# Mutating a nanobody against a bacterial glutaredoxin

A loop tryptophan, with its broad aromatic ring, is the most distinctive residue of this site. It belongs to the target, a glutaredoxin family protein from a Gammaproteobacteria bacterium. The binder is a nanobody, numbered sequentially rather than by an antibody scheme. Every structure and binding outcome here comes from computation, not experiment.

Target sequence: MASFWFSSLNKLILLTGKDCPLCDKAKSLFAEIDIGQLKLEELDIYSKRLYLDKYWDKIPVVLLQEKELCWPFESKDILEILDRNIKEI

Starting nanobody: QVQLVESGGGSVQAGGSLRLSCAASGYTDSIGFMAWFRQAPGKGDERVAVIFIRGGSTNYADSVKGRFTISQDNAKNTVYLQMNSLKPEDTALYYCASGGPPHSEYRSINWGQGTQVTVSS

Computed backbone of the complex, before any changes:
Amino acid sequence: MASFWFSSLNKLILLTGKDCPLCDKAKSLFAEIDIGQLKLEELDIYSKRLYLDKYWDKIPVVLLQEKELCWPFESKDILEILDRNIKEI
Amino acid sequence: QVQLVESGGGSVQAGGSLRLSCAASGYTDSIGFMAWFRQAPGKGDERVAVIFIRGGSTNYADSVKGRFTISQDNAKNTVYLQMNSLKPEDTALYYCASGGPPHSEYRSINWGQGTQVTVSS
């Protein structure tokens, strides 16, 4: 049960970085949708080695639990992972 | 391919200063950023500072702001970390990272081996 707690019951993560116009576009997509009780957290990929090793050339990336949504994506793609996550909980 | 070699580590008393160097060799024209990380025993990696090579912009961990300065010398393909007002909690293995433009399909981040910094009370 502890592993589900650490896999972010409450967080929708947007991985971003400096000088990233696509990240700005991803942020504007979140303004168009209702993420419910989840909290959007923007994380800088340069702040952690794990993010650099895995995602530095893929930003913007949306993370929810074990799911990854890499650019390109639209609001509908975000809503789809949110809907799937609700049904699995 | 880029190789990174750190130097300048050592032992110093609290309040002292050290200057670390990270020398890059190989295909250095592709470098877009260089960063310093540190790892203390029993702790995860902490990003200490990053410099974006073309624009020269920098960012620092809150724990080192005002004490540490990252800088570059493009003629030597070297990045420095000037560490002033050192504290025992700065004791760690310091290592550098670099990466290129994000459009490379299989590019990875390059990591150095590190240089030890020990700050005694």

The nanobody begins with Phe33, Phe37, Ile109 and Trp111 gathered on the target's helical Leu52, and Ile109 also reaches the tryptophan, Trp56. Each candidate is made from the reference, the best design so far, and replaces it only if predicted binding is stronger. Mutations are always in the nanobody.

## Phe52 to Tyr, Gly100 to Trp, Ser104 to Arg

Computed binding goes down with these three mutations. In the reference, Phe52 of CDR2 rests on the target's Lys18 and Tyr46, while in CDR3 Gly100 grazes target Trp56 and Ser104 has no stable contact. All three side chains grow, but the candidate cannot be placed reliably, so the cause is unclear.

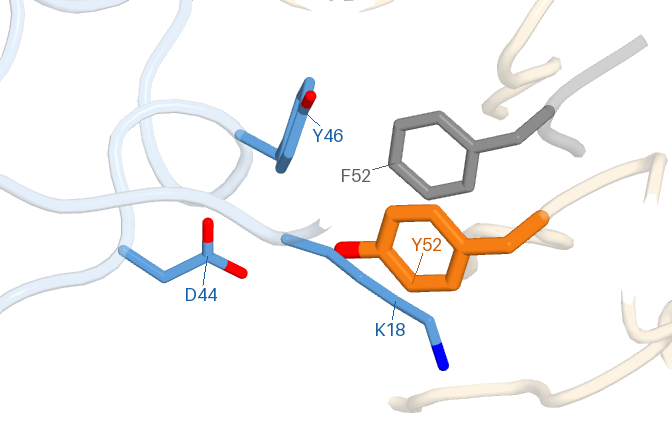
Phe52 to Tyr near target Lys18, Asp44 and Tyr46, with the old side chain gray, the new one orange and target residues blue. Here and below, any dashes link polar atoms that lie close in one sampled model; the discussion ignores those that don't recur across predictions.

## Pro102 to Ala, Arg107 to Lys, Ile109 to Glu

Predicted affinity decreases sharply for this CDR3 trio, and the pose is uncertain. Pro102 and Arg107 only skim the target, whereas Ile109 lies against its Leu52 and Trp56. A charge on that hydrophobic patch is a plausible culprit, though it is not tested alone.

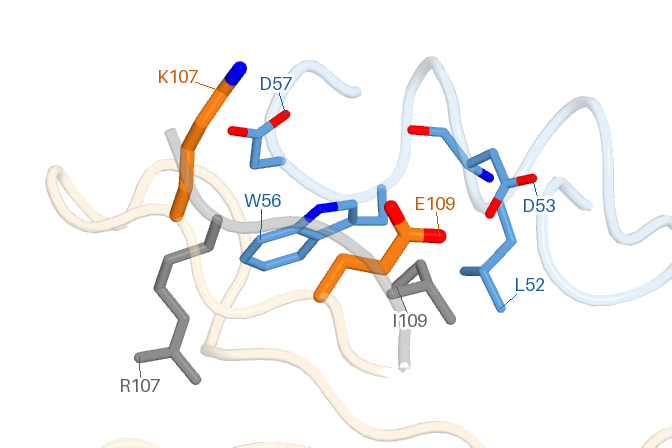
Ile109 to Glu and Arg107 to Lys, with target Leu52, Asp53, Trp56 and Asp57.

## Phe33 to Leu, Gly100 to His, Tyr106 to Asp

Together these mutations are expected to reduce affinity greatly, and no dependable pose emerges. Phe33 of CDR1 covers the target's Tyr46 and Leu52, which leucine may do less fully. Gly100 and Tyr106 contribute little direct contact, but changing them could also disturb CDR3.

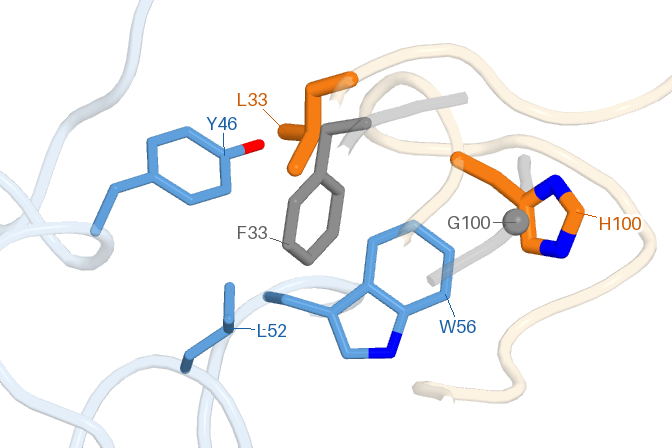
Phe33 to Leu and Gly100 to His, with target Tyr46, Leu52 and Trp56.

## Ile109 to Thr

With threonine at 109, predicted binding is weaker and the placement doubtful. Threonine keeps isoleucine's branched shape but is smaller and carries a hydroxyl, which probably suits the target's Leu52 and Trp56 poorly.

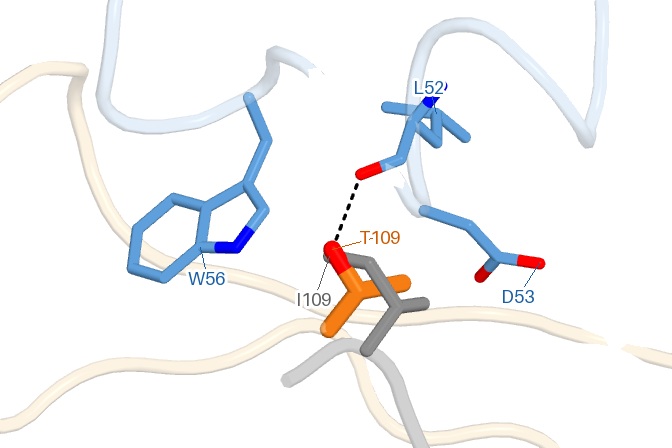
Ile109 to Thr, with target Leu52, Asp53 and Trp56.

## Pro101 to Gly

Changing Pro101 to Gly sends computed binding down and leaves the pose unsettled. The proline only brushes target Trp56, so contacts explain little. Proline restricts the backbone and glycine frees it, so CDR3 may lose useful stiffness.

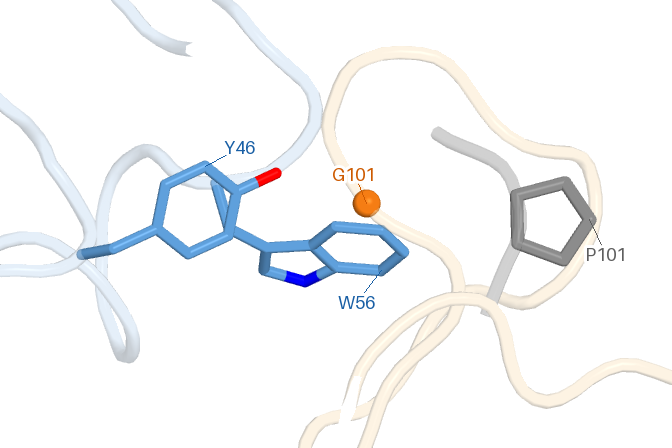
Pro101 to Gly, laid onto the earlier design's pose, with target Tyr46 and Trp56.

## Phe33 to Met

Predicted affinity decreases when Phe33 becomes Met, and the complex is not modelled with confidence. Methionine is hydrophobic but flexible, suggesting that the target's Tyr46 and Leu52 prefer a flat, rigid ring.

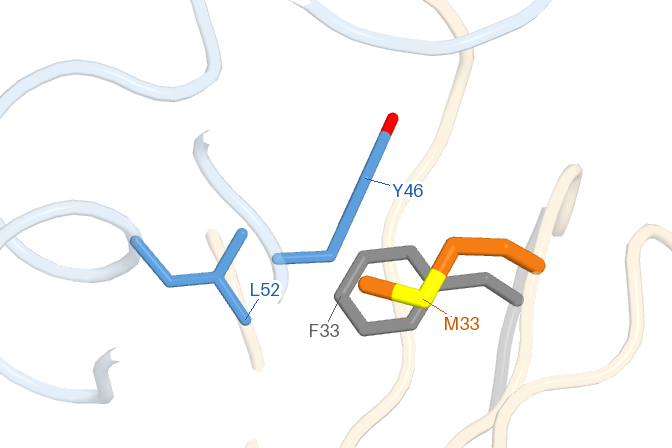
Phe33 to Met, with target Tyr46 and Leu52.

## Phe52 to Asp, Ser104 to Asn, Ile109 to Arg

This combination makes predicted binding much weaker, with no trustworthy pose. Charges replace both Phe52, which sits on target Lys18 and Tyr46, and Ile109, on target Leu52 and Trp56. Either loss of packing could matter, and the share of Ser104 is unknown.

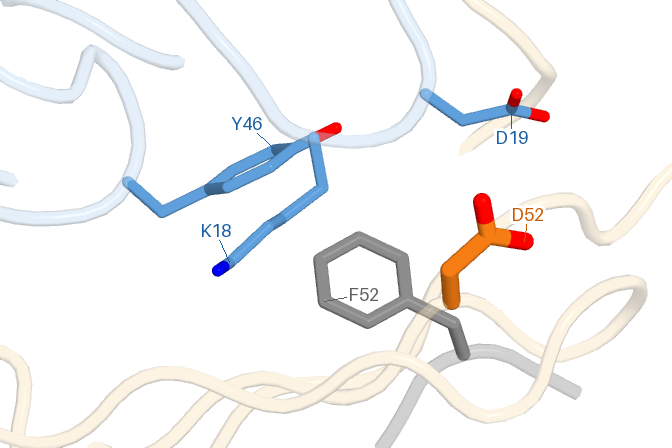
Phe52 to Asp, with target Lys18, Asp19 and Tyr46.

## Phe52 to Glu

Phe52 to Glu is expected to reduce affinity. Glutamate could in principle pair with the target's Lys18, but no reliable pose supports that. The ring's packing on that lysine and on target Tyr46 seems more valuable than an opposite charge.

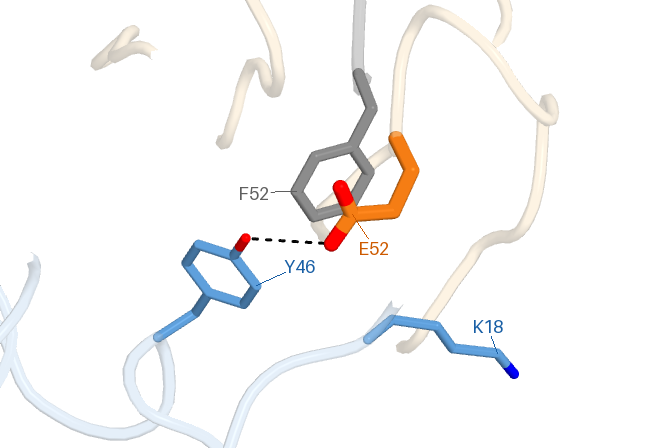
Phe52 to Glu, with target Lys18 and Tyr46.

## Phe52 to Tyr, Pro101 to Leu, Pro102 to Phe

Computed binding goes down steeply for this candidate, whose position is uncertain. It adds a hydroxyl to the ring beside target Lys18 and Tyr46 and removes two prolines that lightly touch target Trp56. CDR3 may lose its shape, but the effects cannot be separated.

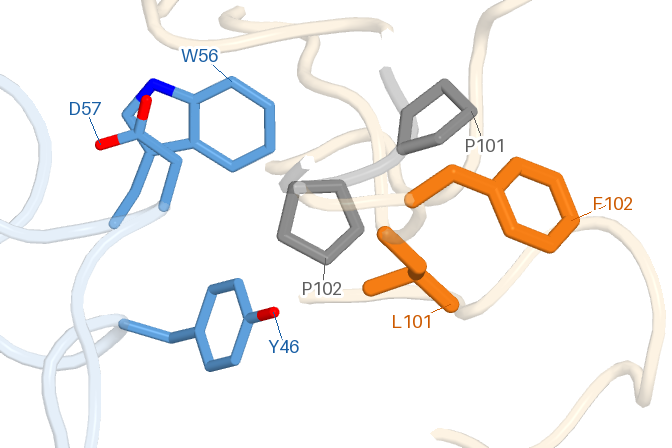
Pro102 to Phe and Pro101 to Leu, laid onto the earlier design's pose, with target Tyr46, Trp56 and Asp57.

## Gly100 to Tyr

Predicted affinity is about the same with tyrosine at 100. A glancing contact with target Trp56 becomes a hydrogen bond involving the backbone, apparently without net benefit. The reference keeps glycine.

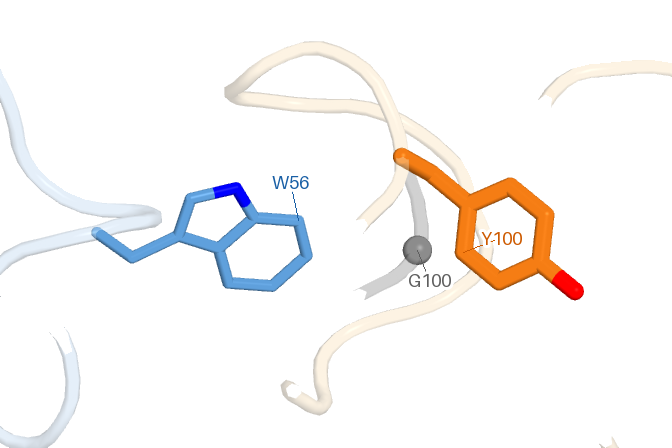
Gly100 to Tyr, with target Trp56.

## Gly100 to Phe

Phenylalanine at 100 leaves computed binding essentially level. Like glycine, it hardly meets target Trp56. The position seems to have room for a ring but little for it to grip.

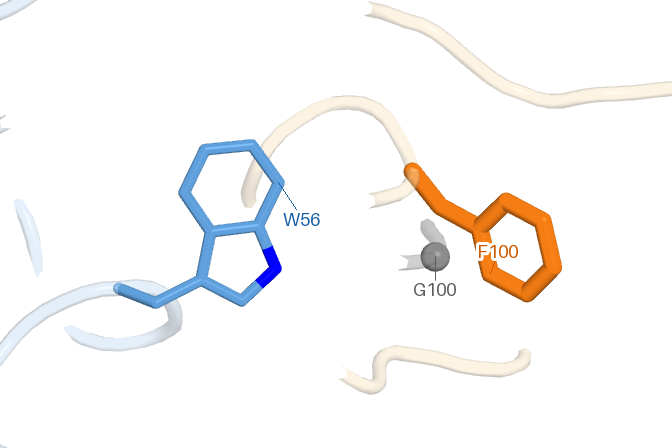
Gly100 to Phe, with target Trp56.

## Asp29 to Tyr, Gly55 to Ser, Gly100 to Thr

Predicted binding is stronger with these three mutations, and the candidate becomes the reference. Ser55 in CDR2 hydrogen-bonds to target Asp19, where glycine had no lasting contact. Position 29 in CDR1 still makes no stable contact, and Thr100 only grazes target Trp56.

Elsewhere, the nanobody's Phe52 now packs on target Asp19, its Thr58 gains a backbone hydrogen bond to target Lys18, and its His103 pairs backbone to backbone with target Asp57. The nanobody may be seated better overall, but no single mutation can take the credit.

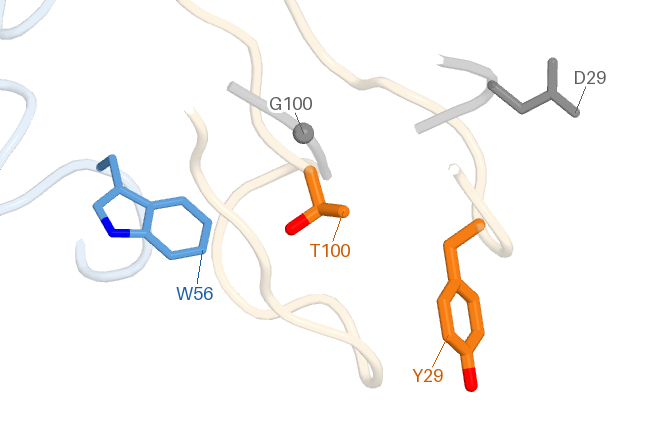
Gly100 to Thr and Asp29 to Tyr, with target Trp56.

## Ile109 to Leu

Ile109 to Leu is expected to enhance affinity, and it is carried forward. Both isomers pack on the target's Leu52 and Trp56, so the contacts alone do not explain the gain. Leucine branches farther from the backbone and may fit more snugly.

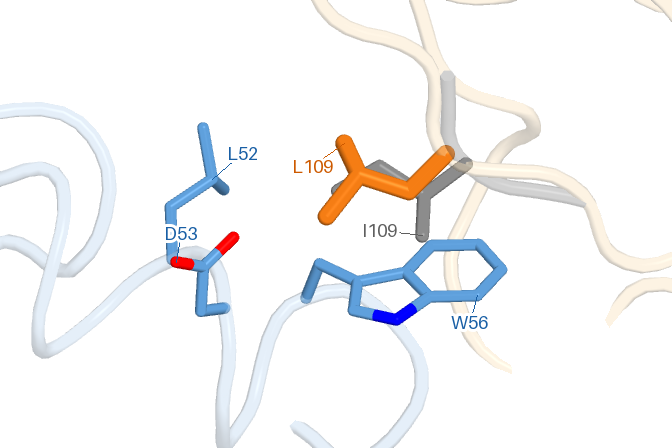
Ile109 to Leu, with target Leu52, Asp53 and Trp56.

## Leu109 to Asn

Asparagine at 109 brings a large decrease in predicted affinity and an unreliable pose. It resembles leucine in shape but ends in a polar amide. As with threonine, the likely problem is polarity against the target's Leu52 and Trp56.

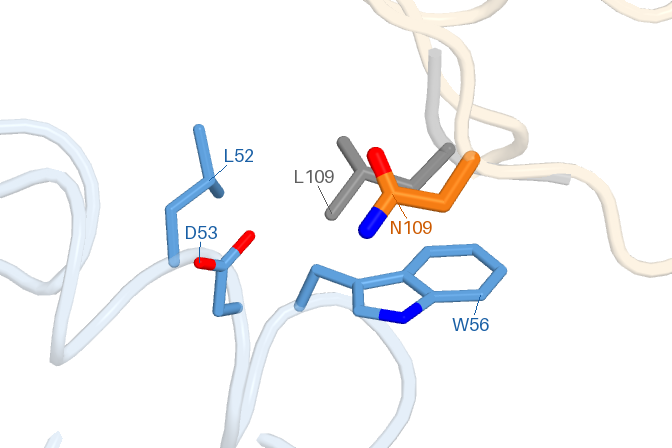
Leu109 to Asn, with target Leu52, Asp53 and Trp56.

## Gly32 to His

Computed binding goes up when Gly32 becomes His, giving a new reference. This CDR1 position had no regular contact and now packs on target Asp19. The added surface apparently outweighs a backbone hydrogen bond lost between the nanobody's Arg47 and the target's Ser47.

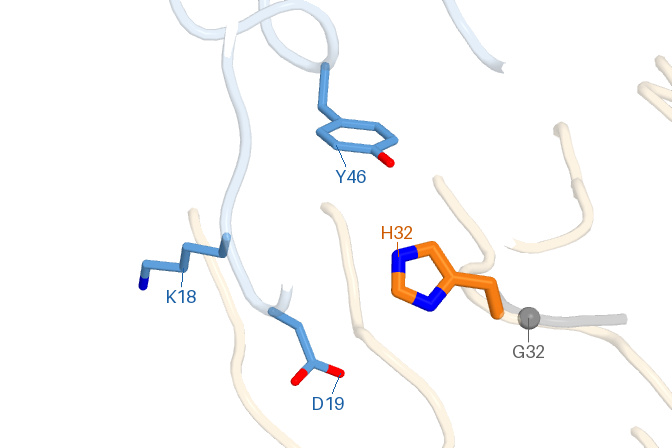
Gly32 to His, with target Lys18, Asp19 and Tyr46.

## His103 to Trp

With tryptophan at 103, predicted binding is far weaker. In the reference, this CDR3 histidine nestles against the target's Leu22, Lys58 and Trp71 and hydrogen-bonds to the backbone of its Asp57, Lys58 and Ile59. Tryptophan loses all this and lies on target Cys20 and Pro21 instead, perhaps because it is too large for the original spot.

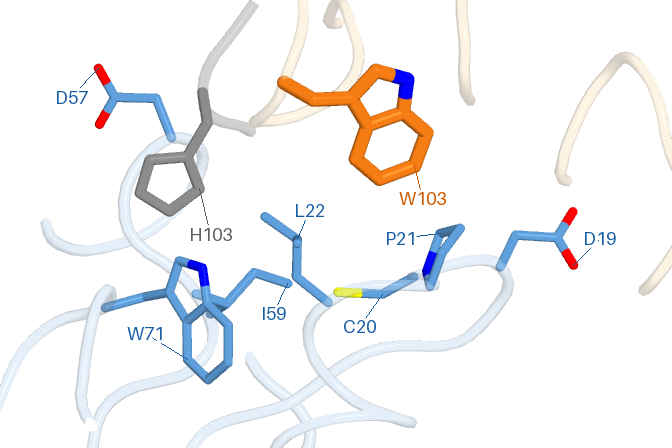
His103 to Trp, with target Asp19, Cys20, Pro21, Leu22, Asp57, Ile59 and Trp71.

## His103 to Ile

His103 to Ile is also expected to reduce affinity severely, and its pose is in doubt. Isoleucine's side chain cannot hydrogen-bond to the backbone of target Lys58 and Ile59. Taken with tryptophan, this suggests a need for a ring that is both compact and polar.

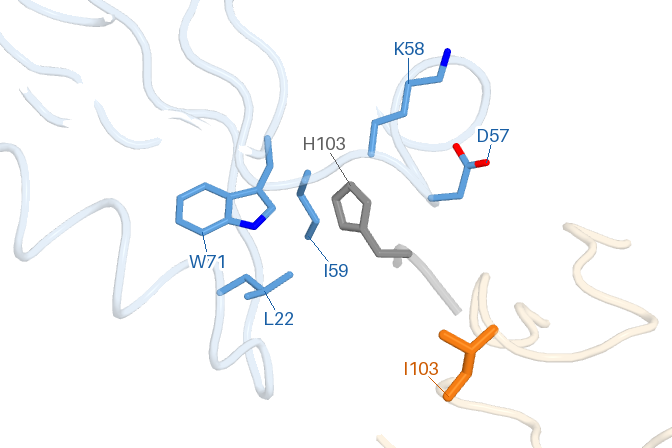
His103 to Ile, laid onto the earlier design's pose, with target Leu22, Asp57, Lys58, Ile59 and Trp71.

## His32 to Lys, Phe33 to Trp, Thr100 to Met

Predicted affinity decreases greatly for this trio. Yet Lys32 still packs on target Asp19 and adds a hydrogen bond to its backbone, Trp33 keeps target Tyr46 and Leu52 as partners, and Met100 stays marginal to target Trp56. The contacts do not account for the drop.

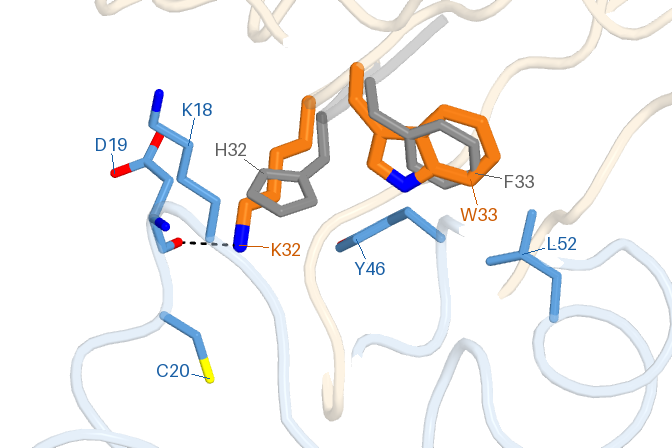
His32 to Lys and Phe33 to Trp, with target Lys18, Asp19, Cys20, Tyr46 and Leu52.

## Ser55 to Arg

Arginine at 55 leaves computed binding roughly unchanged, so serine stays. A hydrogen bond to target Asp19 gives way to packing and a salt bridge with the same residue. The cost of desolvating and ordering a long, charged side chain may cancel the benefit.

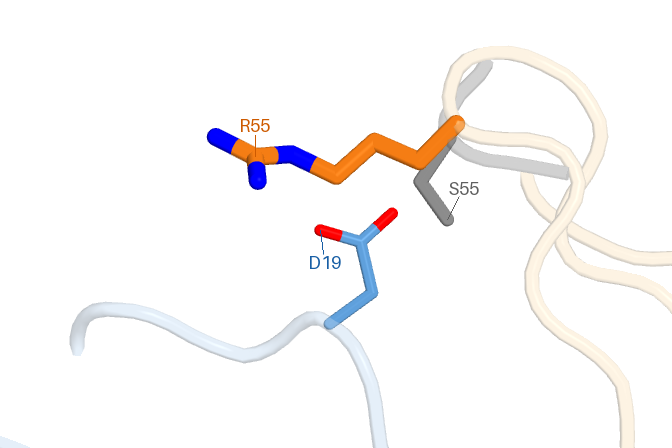
Ser55 to Arg, with target Asp19.

## What this target wants

The best design carries Asp29 to Tyr, Gly32 to His, Gly55 to Ser, Gly100 to Thr and Ile109 to Leu. Its predicted binding is much stronger than the starting nanobody's, and its interface is modelled with confidence.

Final nanobody: QVQLVESGGGSVQAGGSLRLSCAASGYTYSIHFMAWFRQAPGKGDERVAVIFIRSGSTNYADSVKGRFTISQDNAKNTVYLQMNSLKPEDTALYYCASGTPPHSEYRSLNWGQGTQVTVSS

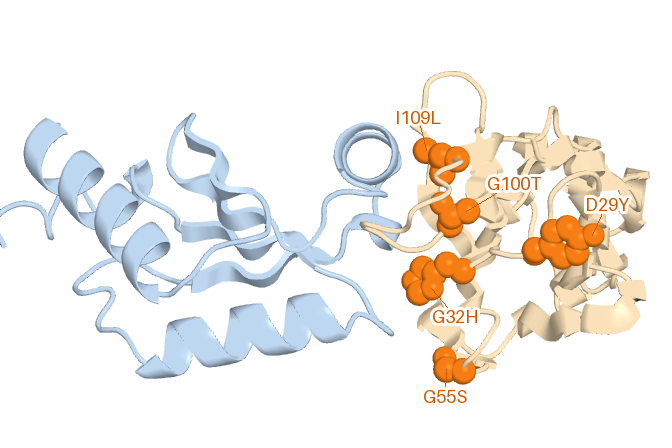
The final complex, with the target pale blue, the nanobody pale orange and side chains that differ from the start as orange spheres.

The predictions favor hydrophobic cover for the target's Tyr46, Leu52 and Trp56, with phenylalanine at nanobody positions 33 and 52 and leucine at 109. They favor histidine at 103, which combines packing with bonds to the target's backbone. Beside target Asp19, they favor histidine at 32, with serine or arginine serving similarly at 55.

Other modelled contacts are never tested alone. The nanobody's framework residues Phe37, Asp45, Tyr95 and Trp111 surround target Arg49, and its Arg107 forms a salt bridge with target Asp57.

The predictions argue against polar side chains at 109, an acid at 52, methionine at 33, glycine at 101, and tryptophan or isoleucine at 103. Tyrosine or phenylalanine at 100 is tolerated but brings no computed gain.